Scientist: This site on a Streptomyces DsbA family protein is a largely helical surface crowded with acidic side chains, with a few greasy ones among them. How does a binder cover the greasy patches while satisfying all that charge?

The target is: MSDTDTTAPVVLDVWCELQCTDCRTALDDLRALRARFGERLEIRLRHFPLEKHKHSYAAAQAAEEAAEQGQGWPYAEAVLARAEELEKRGEPLLTEVAAGLGLDAEEIDTALIDGRHMLVVDADQAEGKAIGVTGTPTYVIGGERLDGGKSQEGLRERVEEIAERLLAG

The starting 77-residue minibinder is: SREEVERALEADAEELIELLRKVKRAEAESGGSEEYKAEAKRIRYLIYANFGKYRDAFPKKEYRELVRRYKKEMEEI

Predicted complex (target, then binder):
């Protein structure tokens, strides 16, 4: 039995909203984690839209539709990279990002209109609140919650430490 | 036919929107009861799910225009 055939990945949940510049800063750490662990670490985007960020709810729904099209994280990362534009331009930016990635941008727009992803976004937010998420980014791995909203120093190393422990068994 | 599908969508949406209006009135009369707020939220999800039943029955542009009208009506409640 090989590890690649039967071993479920360690899950890192990242509670995030797509106008958050701290979440954008965290992308470097997430890339490093992907590079180090590959498929043995599954990094999941968990939505935590903030009312103070006018477009974060729409961005979360768009990211879910992008995930349905197979590019959830690439989409979320592209939106985060342009968070200041999102603040100014709103939903037109969301469809523009989708088009730039070769996604079906018309379906992104349709998903924003018909609310198909509202339940998933609201469920993520409710779960985040229930486990004590108060800001973004917040990491959850191995049952441990790591708050990145005030400082991200040392968080990647702590995630690595937990992931290695879980992978060792 | 498209006309039959459109009529079915409108009938389903109107029924759920009327239920939403009743629950929102009860919420207001209760001074903002969390139970009524939760019920209103569930009904809004059902209305959005209802749109999904018909998504592939229309050209995408026409579908979006139809859903926008109902979305605006819901926001006014």
């Amino acid at each position: 039995m090989s590890d690649t055939d039967t071993t479920a990945p360690v899950v890192l949940d990242v509670w995030c909203e797509l106008q958050c510049t701290d979440c954008r800063t965290a992308l470097d750490d997430l890339r490093a984690l992907r590079a180090r662990f590959g498929e043995r670490l599954e990094i999941r985007l968990r939505h935590f839209p903030l009312e103070k960020h006018k477009h974060s709810y729409a961005a979360a729904q768009a990211a879910e539709e992008a995930a349905e099209q197979g590019q959830g994280w690439p989409y979320a990362e592209a939106v985060l990279a342009r968070a200041e534009e999102l603040e100014k331009r709103g939903e037109p930016l969301l469809t523009e990002v989708a088009a730039g990635l070769g996604l079906d941008a018309e379906e992104i727009d349709t998903a924003l209109i018909d609310g198909r992803h509202m339940l998933v976004v609201d469920a993520d937010q409710a779960e985040g609140k229930a486990i004590g998420v108060t800001g973004t980014p917040t990491y959850v791995i191995g049952g441990e919650r790591l708050d990145g909203g005030k400082s991200q120093e040392g968080l990647r190393e702590r995630v690595e430490e937990i992931a290695e422990r879980l992978l060792a068994g | 036919s498209r006309e039959e599908v459109e009529r079915a969508l409108e009938a389903d949406a109107e029924e759920l929107i009327e239920l939403l209006r009743k629950v929102k009135r009860a919420e207001a009369e209760s001074g903002g009861s969390e139970e009524y707020k939760a019920e209103a939220k569930r009904i809004r999800y059902l209305i959005y799910a209802n749109f999904g039943k018909y998504r592939d029955a229309f050209p995408k542009k026409e579908y979006r225009e139809l859903v926008r009208r109902y979305k605006k009506e819901m926001e006014e409640i």

Colleague: It presents its second and third helices, setting aromatic rings against the surface and basic side chains beside the acids. None of these binders has been made or tested; structures and binding effects alike are predictions.

Scientist: With K60W and R68E in the first round, would the binder hold on more firmly?

Colleague: No, far less firmly, the prediction says. Binder K60 pairs with target D104 and E107, and R68 with target D109. The variant has no reliable pose, plausibly because it removes one positive charge and reverses another beside an acidic surface.

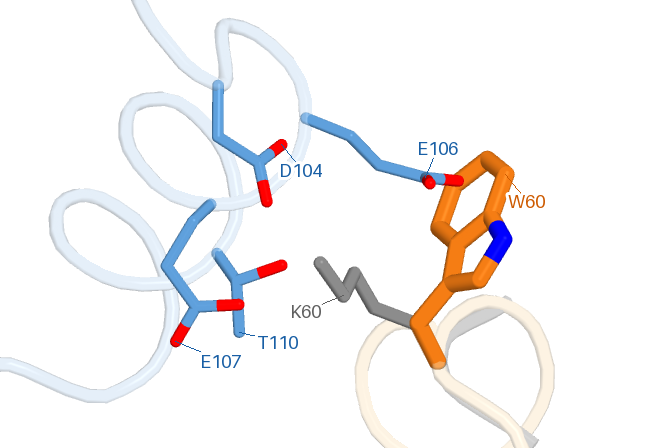
K60W, overlaid on the earlier pose near target D104, E106, E107 and T110, with the old side chain gray, the new one orange and target residues blue. In every panel, a dashed line is a polar contact in that particular model; only those that persist from model to model count as bonds in the text.

Scientist: Should K60Q with Y63L be avoided?

Colleague: Yes, predicted binding drops sharply, and placement becomes uncertain. Binder Y63 lies against target T110 and D114 and hydrogen-bonds to D114. Leucine cannot make that bond, and glutamine lacks K60's charge; either loss could matter.

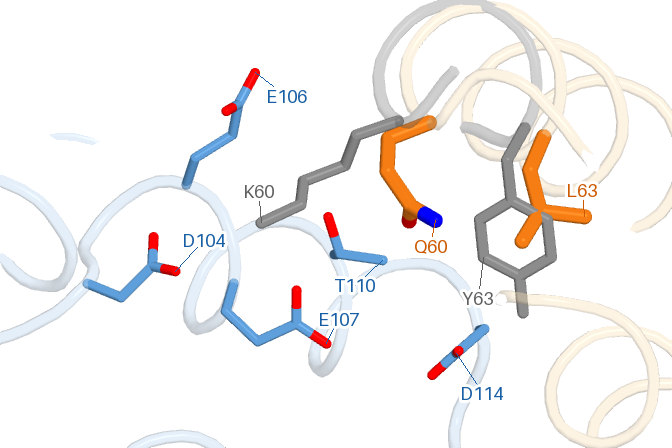
K60Q and Y63L, overlaid on the earlier pose near target D104, E107, T110 and D114.

Scientist: What is your best estimate for E14N with F58M: stronger, weaker or preserved binding?

Colleague: Stronger, by this estimate, so this becomes the running best. Neither position, in the binder's first helix and a loop respectively, touches the target steadily before or after. Binder R64 even loses its salt bridge to target E106, so the contacts don't explain the gain.

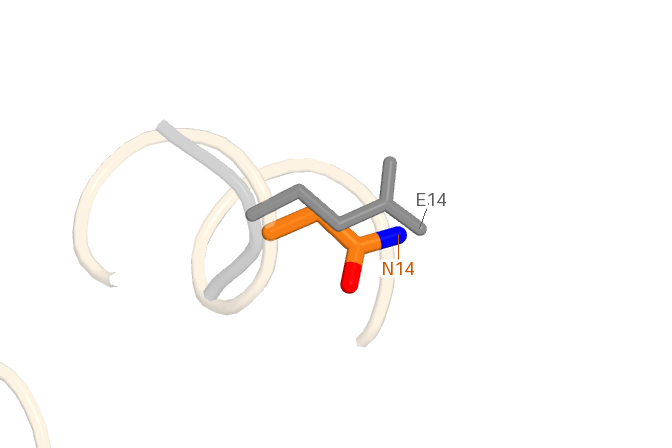
E14N, with no target residue close enough to draw.

Scientist: Tell me whether the Y63W variant gains or loses affinity.

Colleague: It loses predicted affinity. Tryptophan still covers target T110 and D114 and adds I113, but the hydrogen bond to D114 goes. Binder F51 also leaves D114, amid other shifts. Extra bulk apparently cannot replace a well-placed hydroxyl.

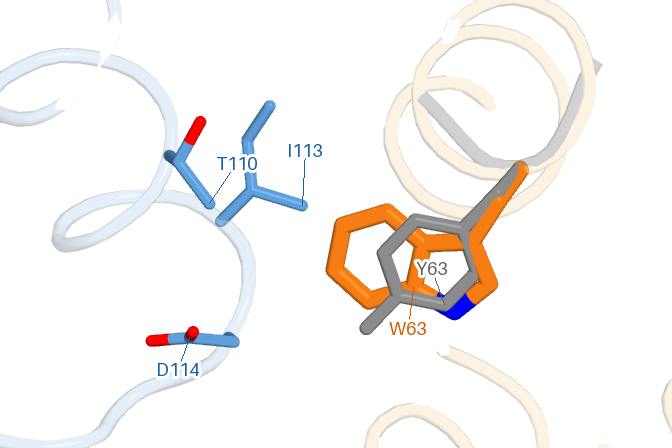
Y63W near target T110, I113 and D114, with the old binder overlaid on the new pose.

Scientist: Is F51L with R64Y likely to hurt the interaction?

Colleague: Yes, it likely hurts badly, leaving no dependable pose. In the running best, binder F51 rests on target D114, while R64 pairs with target D109 and hydrogen-bonds to T110 and the E106 backbone. Losing the ring, the arginine's polar network or both may be responsible.

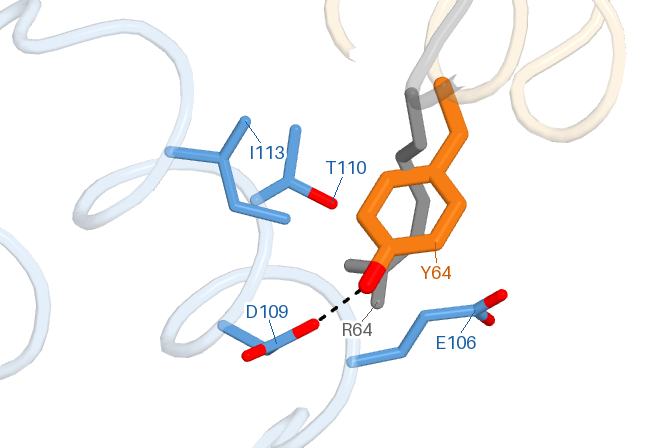
R64Y near target E106, D109, T110 and I113.

Scientist: Summarise the binding consequence of K60R with Y63E.

Colleague: Greatly reduced binding is predicted, with no settled placement. Arginine keeps the charge that binder K60 offers target E107. Glutamate, though, replaces the ring at 63 with an acid beside target D114. I suspect repulsion, although the swaps aren't separated.

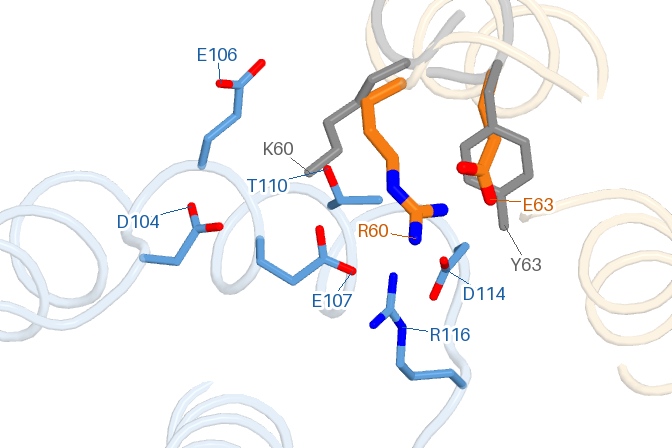
K60R and Y63E near target E106, E107, T110 and D114.

Scientist: Would Y45G with R64A give a firmer hold?

Colleague: No, a much looser one in the model, which finds no convincing pose. Binder Y45 covers target M118 and L119 and hydrogen-bonds to D122. Glycine offers no side chain, and alanine cannot maintain R64's bonds, so both helices probably lose support together.

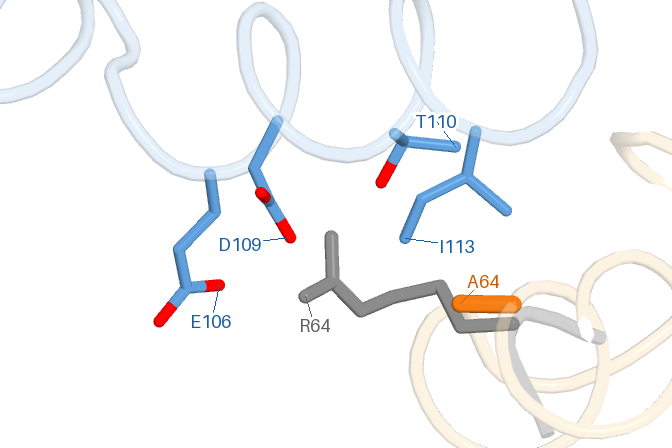
R64A near target E106, D109, T110 and I113.

Scientist: Is F51Y a swap to avoid?

Colleague: Yes, computed binding drops. Either ring rests on target D114, and the added hydroxyl gains no bond. Binder K71 loses a hydrogen bond to the target's L112 backbone, but the contacts give no clear cause.

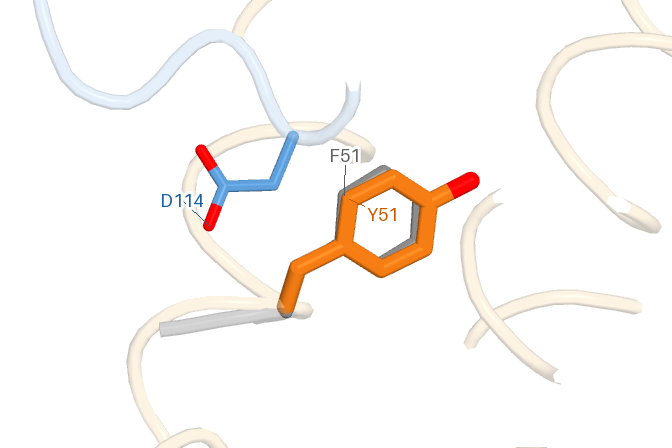
F51Y beside target D114.

Scientist: By your estimate, do Y45P, R55L and R64M together strengthen, weaken or preserve binding?

Colleague: They weaken it, by this estimate. Proline still touches target M118 and L119 but cannot bond to D122. Leucine gives up binder R55's salt bridge to target D114 and only grazes R116. Methionine lies on target T110 and I113 without R64's polar bonds. Binder L46 and A49 now reach target L119, but greasy contact seems a poor trade for those pairings.

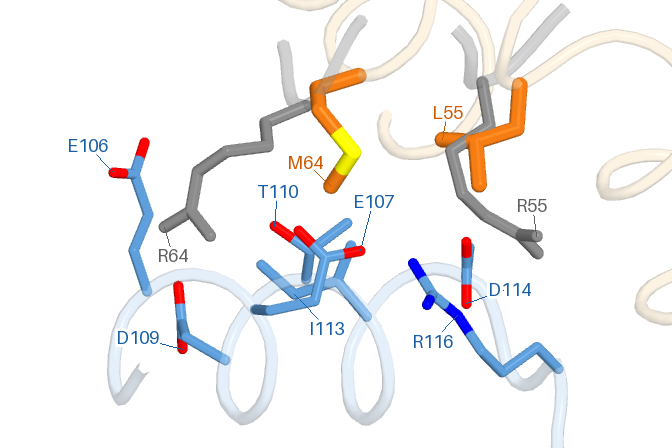
R64M and R55L near target D109, T110, I113, D114 and R116.

Scientist: Does the variant with Y45M, Y48R and F51K gain or lose affinity?

Colleague: It loses a great deal of predicted affinity and has no trustworthy pose. These second-helix rings, including Y48 over target D114, G115 and M118, all become flexible chains. Adding positive charge apparently doesn't compensate, even on this acidic target.

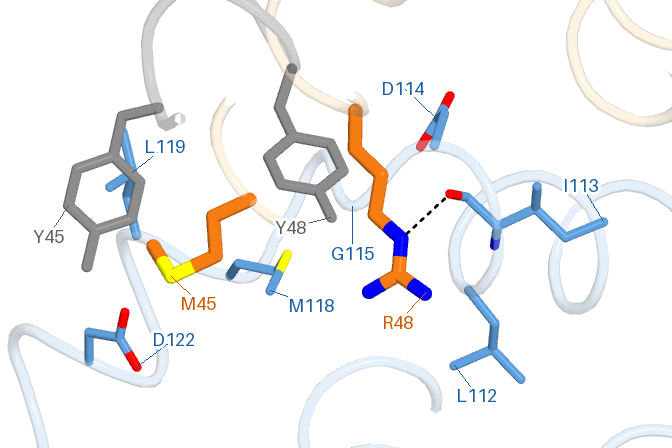
Y48R and Y45M near target D114, G115, M118, L119 and D122.

Scientist: Is Y63H likely to harm the interaction?

Colleague: Yes, severe harm is expected, and this swap alone leaves the pose uncertain. Histidine is aromatic and can hydrogen-bond, but it is shorter than tyrosine. It probably cannot both cover target T110 and reach D114 in the same way.

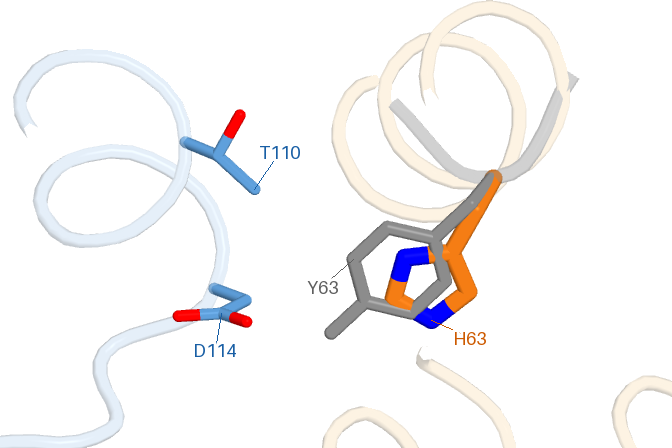
Y63H, overlaid on the earlier pose near target T110 and D114.

Scientist: Sum up the effect of F51K, Y63T and R68W.

Colleague: Much reduced binding, as modelled, with no clear placement. The binder loses the rings at 51 and 63 that flank target D114, plus the charge at 68 near target D109 and I113. Threonine's hydroxyl presumably sits too near the backbone to replace tyrosine's, but the blame can't be divided.

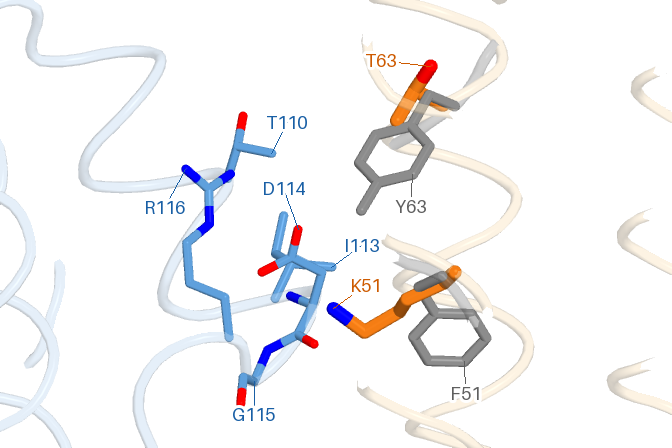
F51K and Y63T, overlaid on the earlier pose near target T110, I113 and D114.

Scientist: With V67M, would the binder grip more firmly?

Colleague: Yes, more firmly in the prediction, and it joins the running best. Both side chains contact target I113 and D114 from the third helix. Longer, flexible methionine may fit there more snugly, and it suits a helix better than valine. Binder K71's bond to the target's L112 backbone disappears here too, so that loss alone hardly explains F51Y.

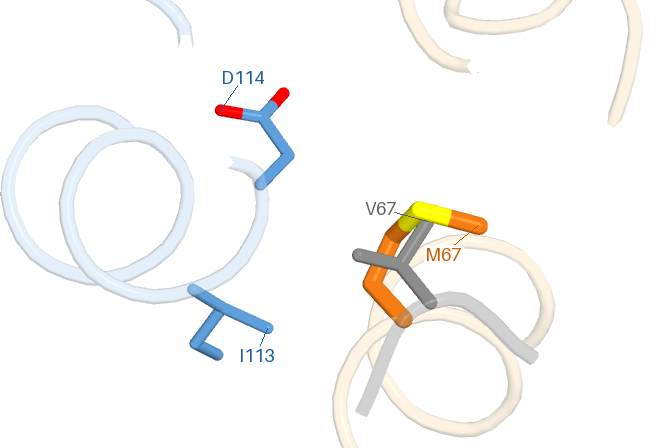
V67M beside target I113 and D114.

Scientist: Should Y48V with M74L be avoided?

Colleague: No, it boosts predicted binding, and both swaps carry forward. Valine keeps target G115, releases D114 and M118, and touches R116. Binder R44 now covers M118, and K60 pairs with target E106. A smaller residue may let the helix settle closer, though position 74, without steady contact before or after, could contribute.

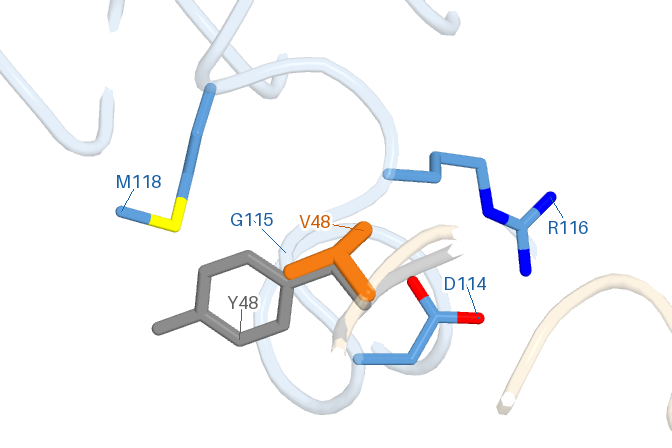
Y48V near target D114, G115, R116 and M118.

Scientist: What is your estimate for R44Q with R68K?

Colleague: Binding is roughly preserved, by this estimate, so the running best stands. Glutamine only brushes target M118, while lysine keeps arginine's contact with I113. Binder K41 gains a salt bridge to target D122 as K60 loses its bridge to E106, perhaps balancing out.

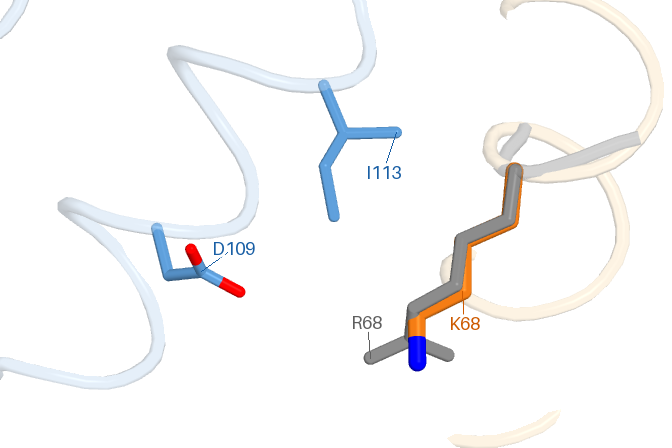
R68K near target D109 and I113.

Scientist: Tell me whether L19R, K53A and A57I together gain or lose affinity.

Colleague: They gain predicted affinity and enter the running best. None touches the target steadily, before or after. Elsewhere, binder K41 pairs with target D122, R44 bonds to the I113 backbone, and R64 pairs with D104, while K60 leaves E106. The effect looks indirect, and no single swap earns the credit.

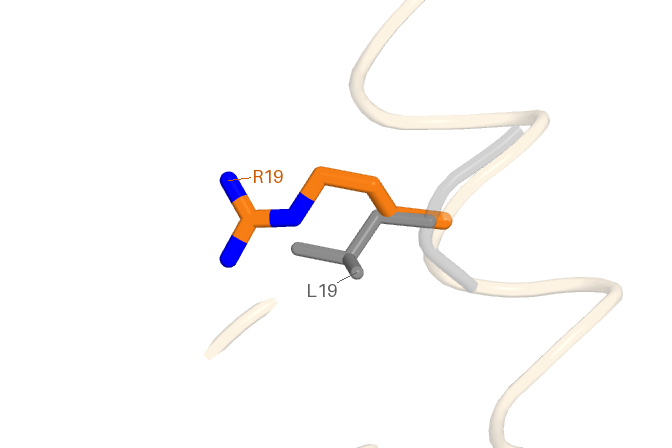
L19R, with the old binder overlaid on the new pose and no target residue close enough to draw.

Scientist: Is R44Q with D56A likely to hurt?

Colleague: No, the predicted interaction stays about the same, and neither swap is kept. Glutamine retains target M118 but loses the bond to the I113 backbone, suggesting that bond is dispensable. Binder position 56 has no steady contact either way.

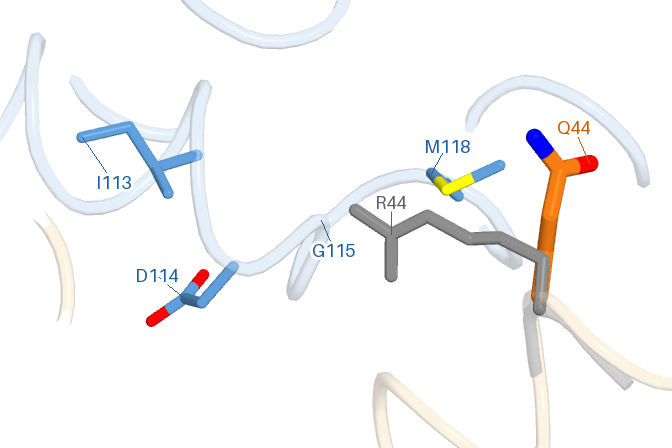
R44Q near target I113, D114, G115 and M118.

Scientist: Summarise the consequence of K41N, R44K and V48L.

Colleague: Sharply reduced binding is predicted. Asparagine loses binder K41's hydrogen bond to target Y57 and its bridge to D122. Lysine at 44 makes no steady contact, and leucine shifts from target G115 to D114 and M118. Since glutamine at 44 is tolerated, I suspect the other swaps more, though none is isolated.

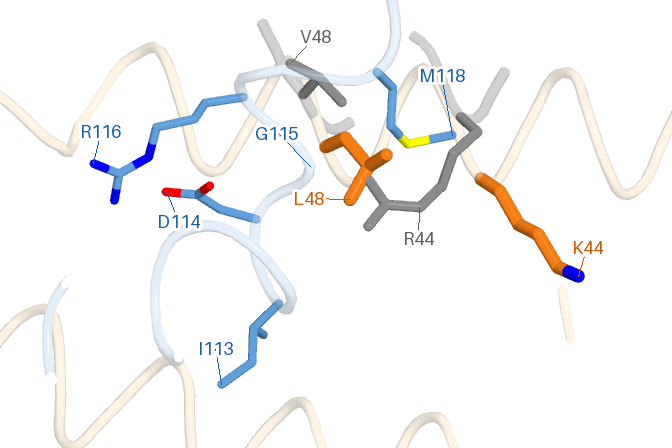
V48L and R44K near target I113, D114, G115 and M118.

Scientist: Which design comes out best overall?

Colleague: The one carrying E14N, L19R, Y48V, K53A, A57I, F58M, V67M and M74L. Its modelled interface is confident, and it is predicted to bind far better than the start.

Its sequence is: SREEVERALEADANELIERLRKVKRAEAESGGSEEYKAEAKRIRYLIVANFGAYRDIMPKKEYRELMRRYKKELEEI

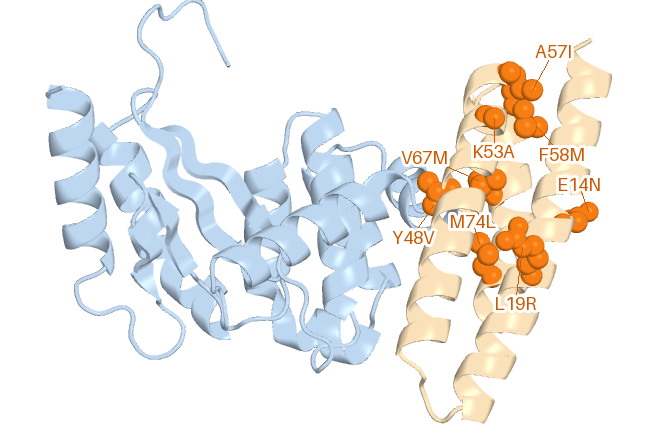
The final complex, with the target pale blue, the binder pale orange and side chains that differ from the start as orange spheres.

Scientist: So what does this target want from a binder?

Colleague: The predictions favor surrounding target D114 with the binder's Y63, for its ring and hydrogen bond, F51, for a plain ring, and R55, for its charge. They favor methionine at 67 against target T110, I113 and D114, and, less certainly, compact valine at 48 over G115. Binder Y45 meets target L119 and D122, with K41 bonding to Y57 and D122. Binder R64, R68 and K71 supply positive charge to the target's acidic stretch from D104 to D109.

Position 44 appears to tolerate glutamine, and 68 lysine. Replacing Y63 or adding a hydroxyl to F51 is disfavored, as are combinations that strip the second helix of its rings or remove basic side chains facing the acids.